Fitting a minibinder to an Htaa domain

How can a small protein grip a surface made of greasy side chains, exposed backbone and scattered charges? It has to cover the nonpolar parts without leaving polar groups stranded. That is the problem posed by this Htaa domain-containing protein from Microbacteriaceae.

Target sequence: MSALVWAVKRSLLGYVRGMSDGTVATAGGVHEGDAGFVFPGDGRVFSGSVTLTGHGGMMRVILADPALVTRGDTWMLEIADPDDGAARLPFATVAAFDGSTGTGVALTADGADLFFGPYEAGTPLEDFTIRA

Starting binder, 89 residues: QKFFLYLGAEDIDEKTEHKFLKLYYKIMKKAQKIFEKHKDNIEILVKELAKLVKEEQKKSKFKLDAFRLRFKNPKTGKYVAETVYLDSN

A model of the two together, with the target as the first chain:
């Protein structure tokens, strides 16, 4: 059994929580701890979701079922594709992973698309940890 | 129908991110109306979006250096992708 501990992007969470109609919702066994959202899982495959909403519905971002995988020689966080529930979306690259901590986390172009344009490929995200 | 508008901007950091997000969603609200009006004429759509972004750039302290749009053309089923580089002024 393992858990992914990840705040995603603290500045974005602050923005959403500061809006009168902003919400940050967790589901599927995810809770928010001191160091970030805690996704339950096994190995490097996790379940549950975080949903950000605001701006009268123009912002709706669903980060569901994250997994840490490799693509070639690159570490990658992938998530469920919100537009195709059977597909995985390569969400962020991870520059280094030492077996427990991932650093240099940055959006891919596909990941940035989920935000409908305020971010771009390379936008930094928070470090994460995987707890055994 | 999804419509993606990306704004390239200089000097976005932790201190300015929230102001940029507010500007982005202000532009996007107007851009959505332009898209609905002109989605069948790419040339007019790009012109009107460029006009909007340039107007908002003049009001803003951010230096917007480009915008990109992407959407699926409903008549052809093909994605349209355009990048427009903005003047530095």
């Amino acid at each position: 059994m393992s858990a992914l501990v990840w705040a995603v992007k603290r500045s974005l969470l602050g923005y959403v929580r500061g809006m009168s109609d902003g919400t940050v919702a967790t589901a599927g066994g995810v809770h928010e701890g001191d160091a970030g959202f805690v996704f339950p899982g096994d190995g490097r495959v996790f379940s549950g979701s975080v949903t950000l909403t605001g701006h009268g519905g123009m912002m709706r971002v669903i980060l569901a079922d994250p997994a840490l995988v490799t693509r070639g020689d690159t570490w990658m966080l992938e998530i469920a594709d919100p537009d195709d529930g059977a597909a995985r979306l390569p969400f962020a690259t991870v520059a280094a992973f030492d077996g427990s901590t991932g650093t240099g986390v940055a959006l891919t172009a596909d990941g940035a698309d989920l935000f409908f344009g305020p971010y771009e490929a390379g936008t930094p995200l928070e470090d994460f940890t995987i707890r055994a | 129908q999804k419509f993606f508008l990306y704004l390239g901007a200089e000097d976005i950091d932790e201190k300015t991110e929230h102001k940029f997000l507010k500007l982005y969603y202000k532009i996007m609200k107007k851009a959505q109306k332009i898209f609905e009006k002109h989605k069948d004429n790419i040339e007019i759509l790009v012109k009107e979006l460029a006009k909007l972004v340039k107007e908002e750039q003049k009001k803003s302290k951010f230096k917007l250096d480009a915008f990109r749009l992407r959407f699926k053309n409903p008549k052809t089923g093909k994605y349209v992708a355009e990048t427009v580089y903005l003047d530095s002024n």

The binder's first helix lies across target Ser11, Tyr15, His55, Met58, Met59 and the loop from Phe116 to Tyr119, while its strands approach target Asp113 and Phe116. All structures and outcomes here come from computation, with no affinity measured. Each variant is made from the parent, the best design so far, and compared with it. Replacements always name binder residues.

What does Tyr24→Lys do in the first helix? Prediction: Binding is expected to stay about the same, so the parent is kept. Tyrosine hydrogen-bonds to the backbone of target Phe116 and lies against Phe116, Gly117 and Pro118. Lysine bonds to the backbone of Phe115, Phe116 and Gly117 but leaves Pro118, perhaps trading nonpolar contact evenly for polar contact.

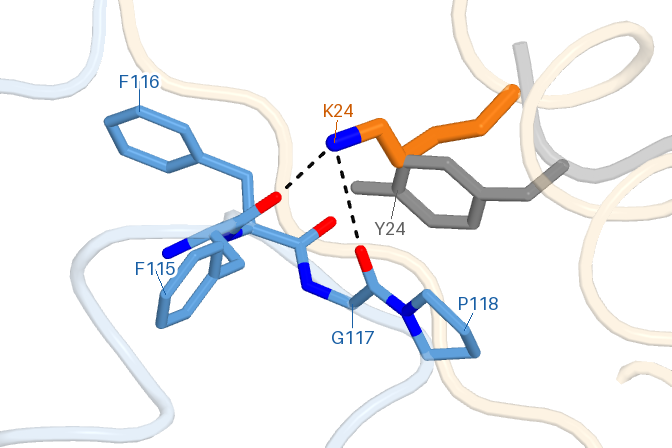
Tyr24→Lys beside target Phe115 to Pro118, with the old side chain gray, the new one orange and target residues blue. Here and below, any dashes link polar atoms that lie close in one sampled model; some don't hold up in repeat predictions, and the text doesn't count them.

How does Phe4→Asn/Tyr24→Arg/Tyr25→Phe fare? Prediction: This variant is predicted to diminish binding and is set aside. In the parent, Phe4 on the first strand rests on target Asp113 and Phe116, and Tyr25 meets target His55, Met58 and Met59. The variant has no reliable modelled placement. Losing two rings and the Tyr25 hydroxyl could matter, but the effects cannot be separated.

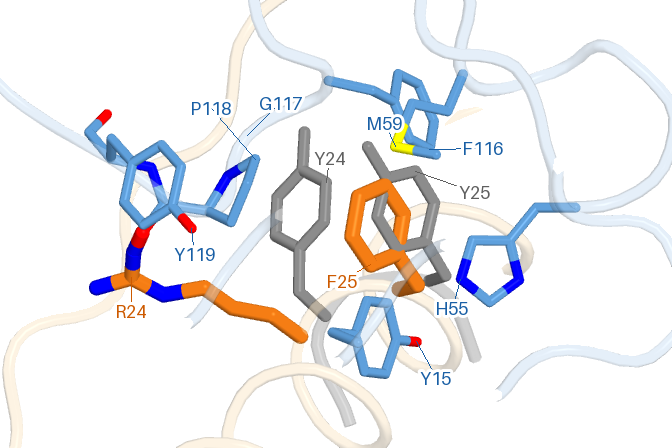
Tyr25→Phe and Tyr24→Arg near target His55, Met59 and Phe116 to Tyr119.

What follows from Leu21→Val/Tyr25→Ile, a helical turn apart? Prediction: The pair is expected to reduce affinity sharply, and the parent stays. Leu21 normally reaches target Tyr15 and Pro118. The new contacts are uncertain, but both replacements are smaller and branch near the backbone, so they may fall short of the target and suit the helix less well.

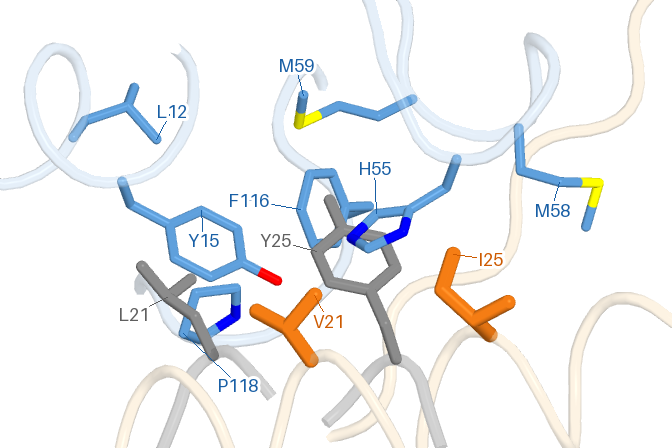
Tyr25→Ile and Leu21→Val with target Tyr15, His55, Met58, Met59 and Pro118.

And Lys22→Phe/Tyr25→Leu, on the same helix? Prediction: It is predicted to diminish binding greatly and is dropped. The parent's Lys22 lies along target Tyr15. A ring there might stack in principle, but this variant also removes the ring facing the target methionines, and no convincing complex emerges to show which matters.

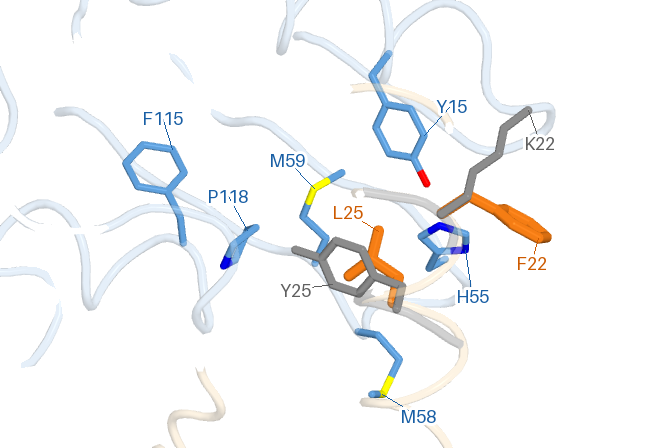
Tyr25→Leu and Lys22→Phe near target Tyr15, His55, Met58 and Met59.

How does the binder respond to Phe4→Tyr/Leu21→Glu? Prediction: Affinity is expected to fall steeply, leaving the parent in place. With no trustworthy arrangement to inspect, a plausible cause is the charge placed where leucine touched target Tyr15 and Pro118, since stripping water from a carboxylate is costly. The added hydroxyl at position 4 may also contribute.

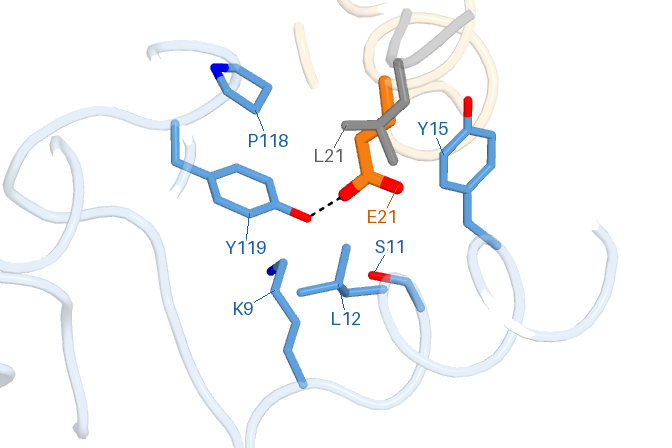
Leu21→Glu among target Leu12, Tyr15, Pro118 and Tyr119.

What about Glu17→Ala/Leu21→His/Arg68→Gln? Prediction: This set is predicted to diminish binding severely and is not kept. Alanine cannot make Glu17's hydrogen bonds to target Ser11 and Tyr119, and histidine brings polarity to leucine's greasy seat. Arg68, on the second strand, only grazed target Glu120. The helix changes seem the likelier causes, though the variant's placement is unresolved.

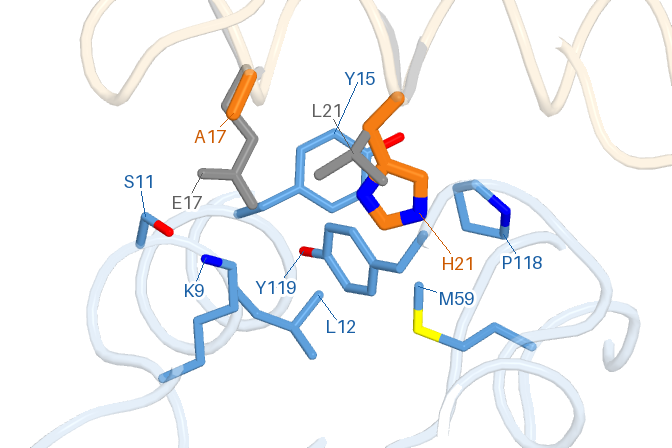
Leu21→His and Glu17→Ala, overlaid on the parent's pose, near target Ser11, Tyr15, Pro118 and Tyr119.

What happens with Lys2→Tyr/Phe3→Ala/Arg68→Val? Prediction: These replacements are expected to reduce affinity, so the parent continues. Lys2, in the opening loop, formed a salt bridge with target Asp83 and leaned on Phe116, while Phe3 and Arg68 made only glancing contact. None of the new residues holds the target steadily, and the lost charge pair may explain part of the cost.

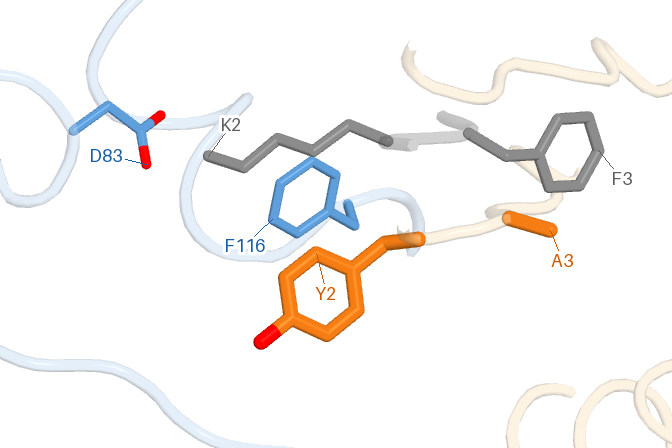
Lys2→Tyr and Phe3→Ala with target Asp83 and Phe116.

What is the effect of Tyr6→Trp on the first strand? Prediction: Tryptophan is predicted to boost binding, and this variant becomes the parent. Both rings rest on target Gly117, so no new partner explains the gain. Glycine leaves its backbone exposed, and the broader indole may simply cover it better.

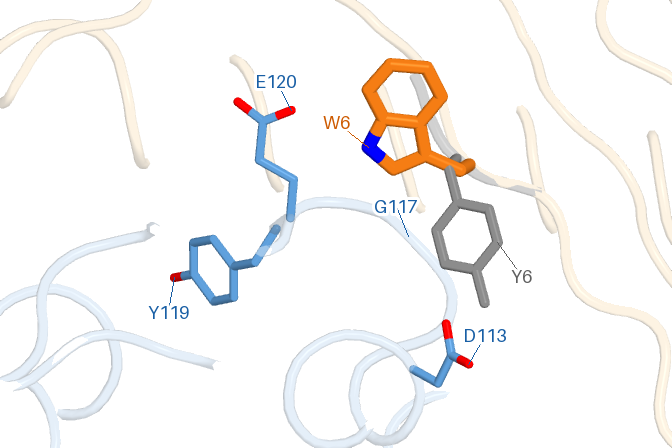
Tyr6→Trp near target Asp113, Gly117, Tyr119 and Glu120.

How does Leu21→Phe/Ile44→Lys/Ala66→Ser compare? Prediction: The combination is expected to enhance affinity, and all three replacements are carried forward. Phe21 keeps leucine's contacts with target Tyr15 and Pro118 and adds Leu12 and Tyr119. Binder Trp6 shifts from Gly117 to Asp113 and Phe116, hydrogen-bonding to the Asp113 backbone, while binder Tyr24 loses its hydrogen bond and its Gly117 contact. Positions 44 and 66 have no lasting target contact, so fuller packing at 21 is a reasonable explanation, though it is not tested alone.

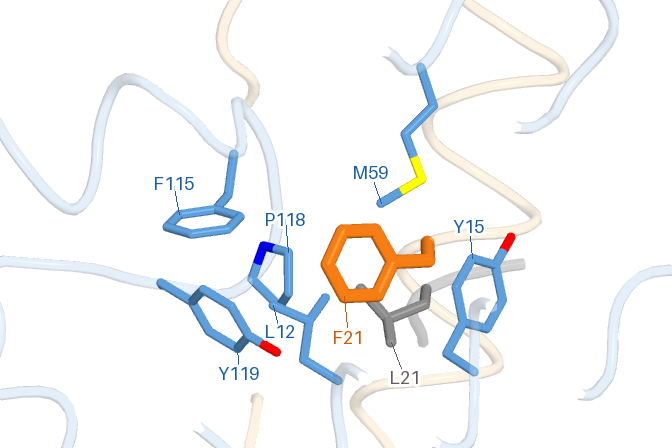
Leu21→Phe surrounded by target Leu12, Tyr15, Met59, Pro118 and Tyr119.

What comes of Tyr85→Asp on the third strand? Prediction: It is predicted to diminish binding, and Tyr85 stays. Neither residue steadily touches the target, and binder Phe21 even gains contact with target Met59, so the contacts do not explain the loss. Aspartate generally suits strands poorly and might unsettle the binder's sheet.

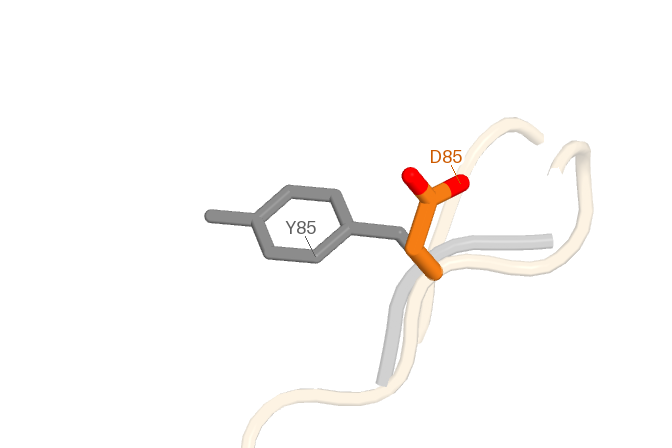
Tyr85→Asp, with the parent overlaid on the new pose and no target residue close enough to draw.

Where does His18→Leu/Tyr25→Leu lead? Prediction: It is expected to reduce affinity substantially and is discarded. His18 hydrogen-bonds to the backbone of target Ser11 and rests on Tyr15. A leucine side chain cannot supply that bond, and the ring at 25 disappears too. No dependable binding position is found, and either loss could be responsible.

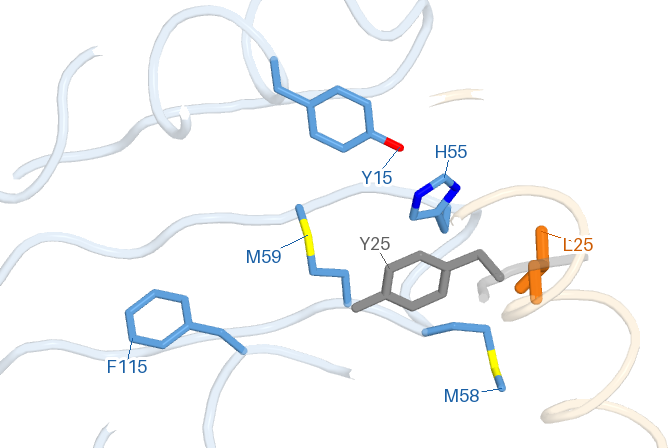
Tyr25→Leu facing target His55, Met58 and Met59.

What results from Ile12→Thr/Glu17→Asp/Phe20→Leu? Prediction: Together they are predicted to diminish binding markedly, so the parent remains. In the loop before the helix, threonine only brushes target Pro118 and Glu120, where isoleucine sat against Pro118. Asp17 still touches Tyr119 but loses the hydrogen bonds to it and Ser11, probably for lack of reach. Leu20 keeps Pro118 but gives up Gly117. These losses may add up.

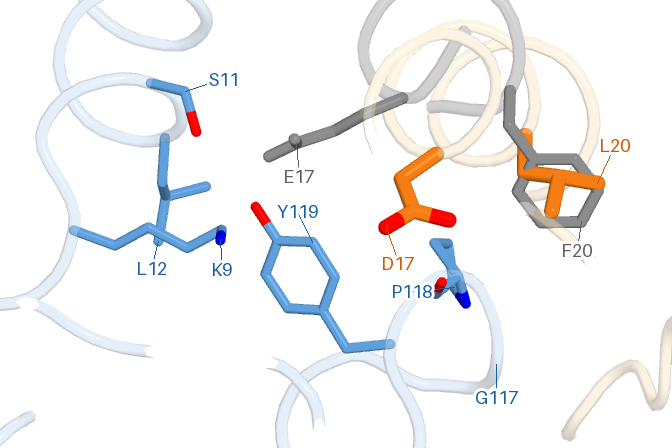
Glu17→Asp and Phe20→Leu near target Ser11, Gly117, Pro118 and Tyr119.

What does Phe20→His do by itself? Prediction: Affinity is expected to be essentially unchanged, and Phe20 is retained. Histidine covers target Gly117 and Pro118 as phenylalanine does, suggesting that a flat ring serves here even when polar. A salt bridge between binder Glu14 and target Lys9 disappears without evident net cost.

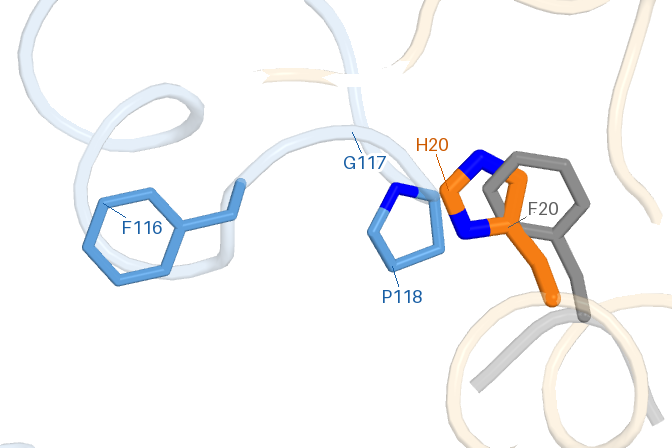
Phe20→His against target Phe116, Gly117 and Pro118.

How does Tyr24→Leu fare? Prediction: Leucine is predicted to boost binding and joins the parent. By this stage Tyr24 touches only target Phe116. Leucine contacts both Phe116 and Pro118, and binder Phe21 now reaches target Met59. A compact nonpolar side chain may fit better beside the ring at 21.

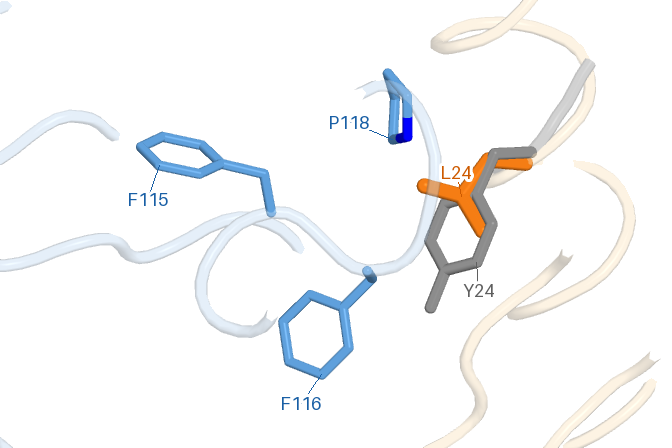
Tyr24→Leu next to target Phe115, Phe116 and Pro118.

What about Leu5→Trp/Trp6→Tyr/Tyr25→Met? Prediction: This variant is expected to reduce affinity drastically and is left behind. It adds bulk where Leu5 merely skimmed target Phe116, removes the indole that bonds to the Asp113 backbone, and puts a flexible chain in place of Tyr25. Its position on the target is uncertain, but undoing the earlier gain at 6 and losing the ring at 25 are both plausible causes.

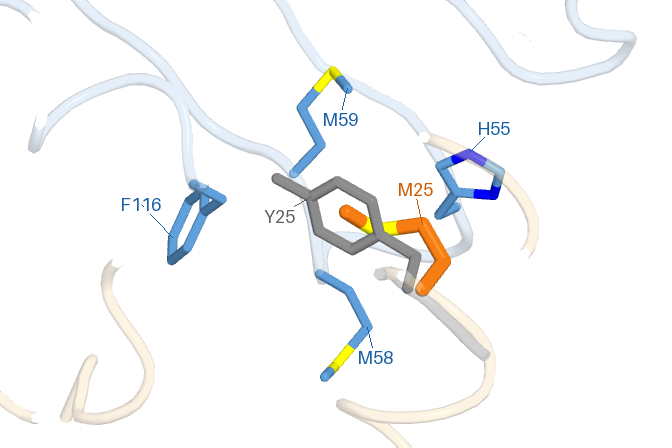
Tyr25→Met with target His55, Met58, Met59 and Phe116.

What is the outcome of Lys22→Asp/Tyr79→Leu? Prediction: The pair is expected to enhance affinity, and both replacements are adopted. Asp22 keeps lysine's contact with target Tyr15 and adds a hydrogen bond, as suits a carboxylate beside a phenol. Position 79, on the third strand, has no sustained target contact before or after. The new bond may account for the gain, although an indirect effect of Leu79 remains possible.

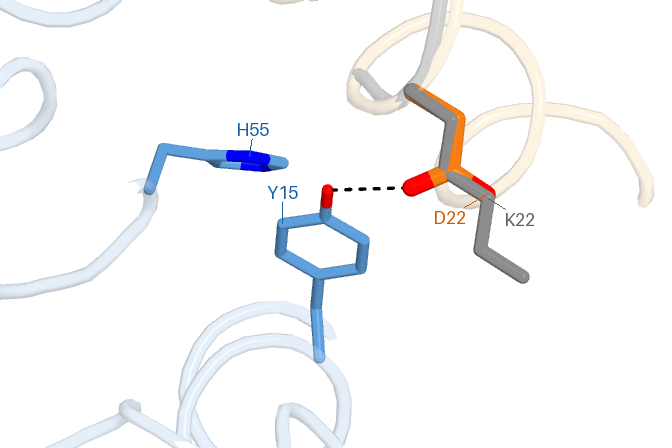
Lys22→Asp near target Tyr15 and His55.

That variant is the best overall, with a confidently modelled interface and predicted binding far stronger than at the start. It carries Tyr6→Trp/Leu21→Phe/Lys22→Asp/Tyr24→Leu/Ile44→Lys/Ala66→Ser/Tyr79→Leu.

Final binder: QKFFLWLGAEDIDEKTEHKFFDLLYKIMKKAQKIFEKHKDNIEKLVKELAKLVKEEQKKSKFKLDSFRLRFKNPKTGKLVAETVYLDSN

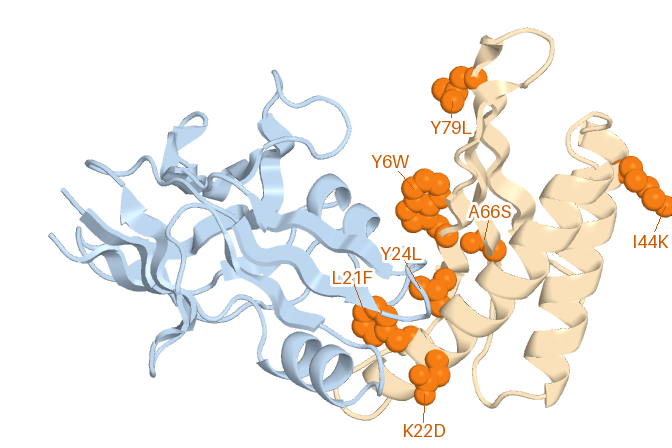
The final complex, with the target pale blue, the binder pale orange and side chains that differ from the start as orange spheres.

What does this target want from a binder? The predictions favor a nonpolar center: phenylalanine at binder position 21 among target Leu12, Tyr15, Met59, Pro118 and Tyr119, leucine at 24 against Phe116 and Pro118, and a flat ring at 20 over Gly117 and Pro118. They favor keeping Tyr25 against His55, Met58 and Met59, since every variant replacing it fares worse, although each also changes something else. On the first strand they favor tryptophan at 6, which joins binder Phe4 on target Phe116 while the backbone of binder Leu7 bonds to that residue's backbone.

Around this center, the favored design uses polar groups with suitable reach: Glu17 to target Ser11 and Tyr119, His18 to the Ser11 backbone, and Asp22 to Tyr15. Binder Glu14, Arg68 and Arg70 pair with target Lys9, Asp113 and Asp83, respectively. The predictions argue against aspartate at 85 and, from combined replacements only, against small or polar residues at 21, shortening Glu17 and removing the hydrogen-bonding side chain at 18.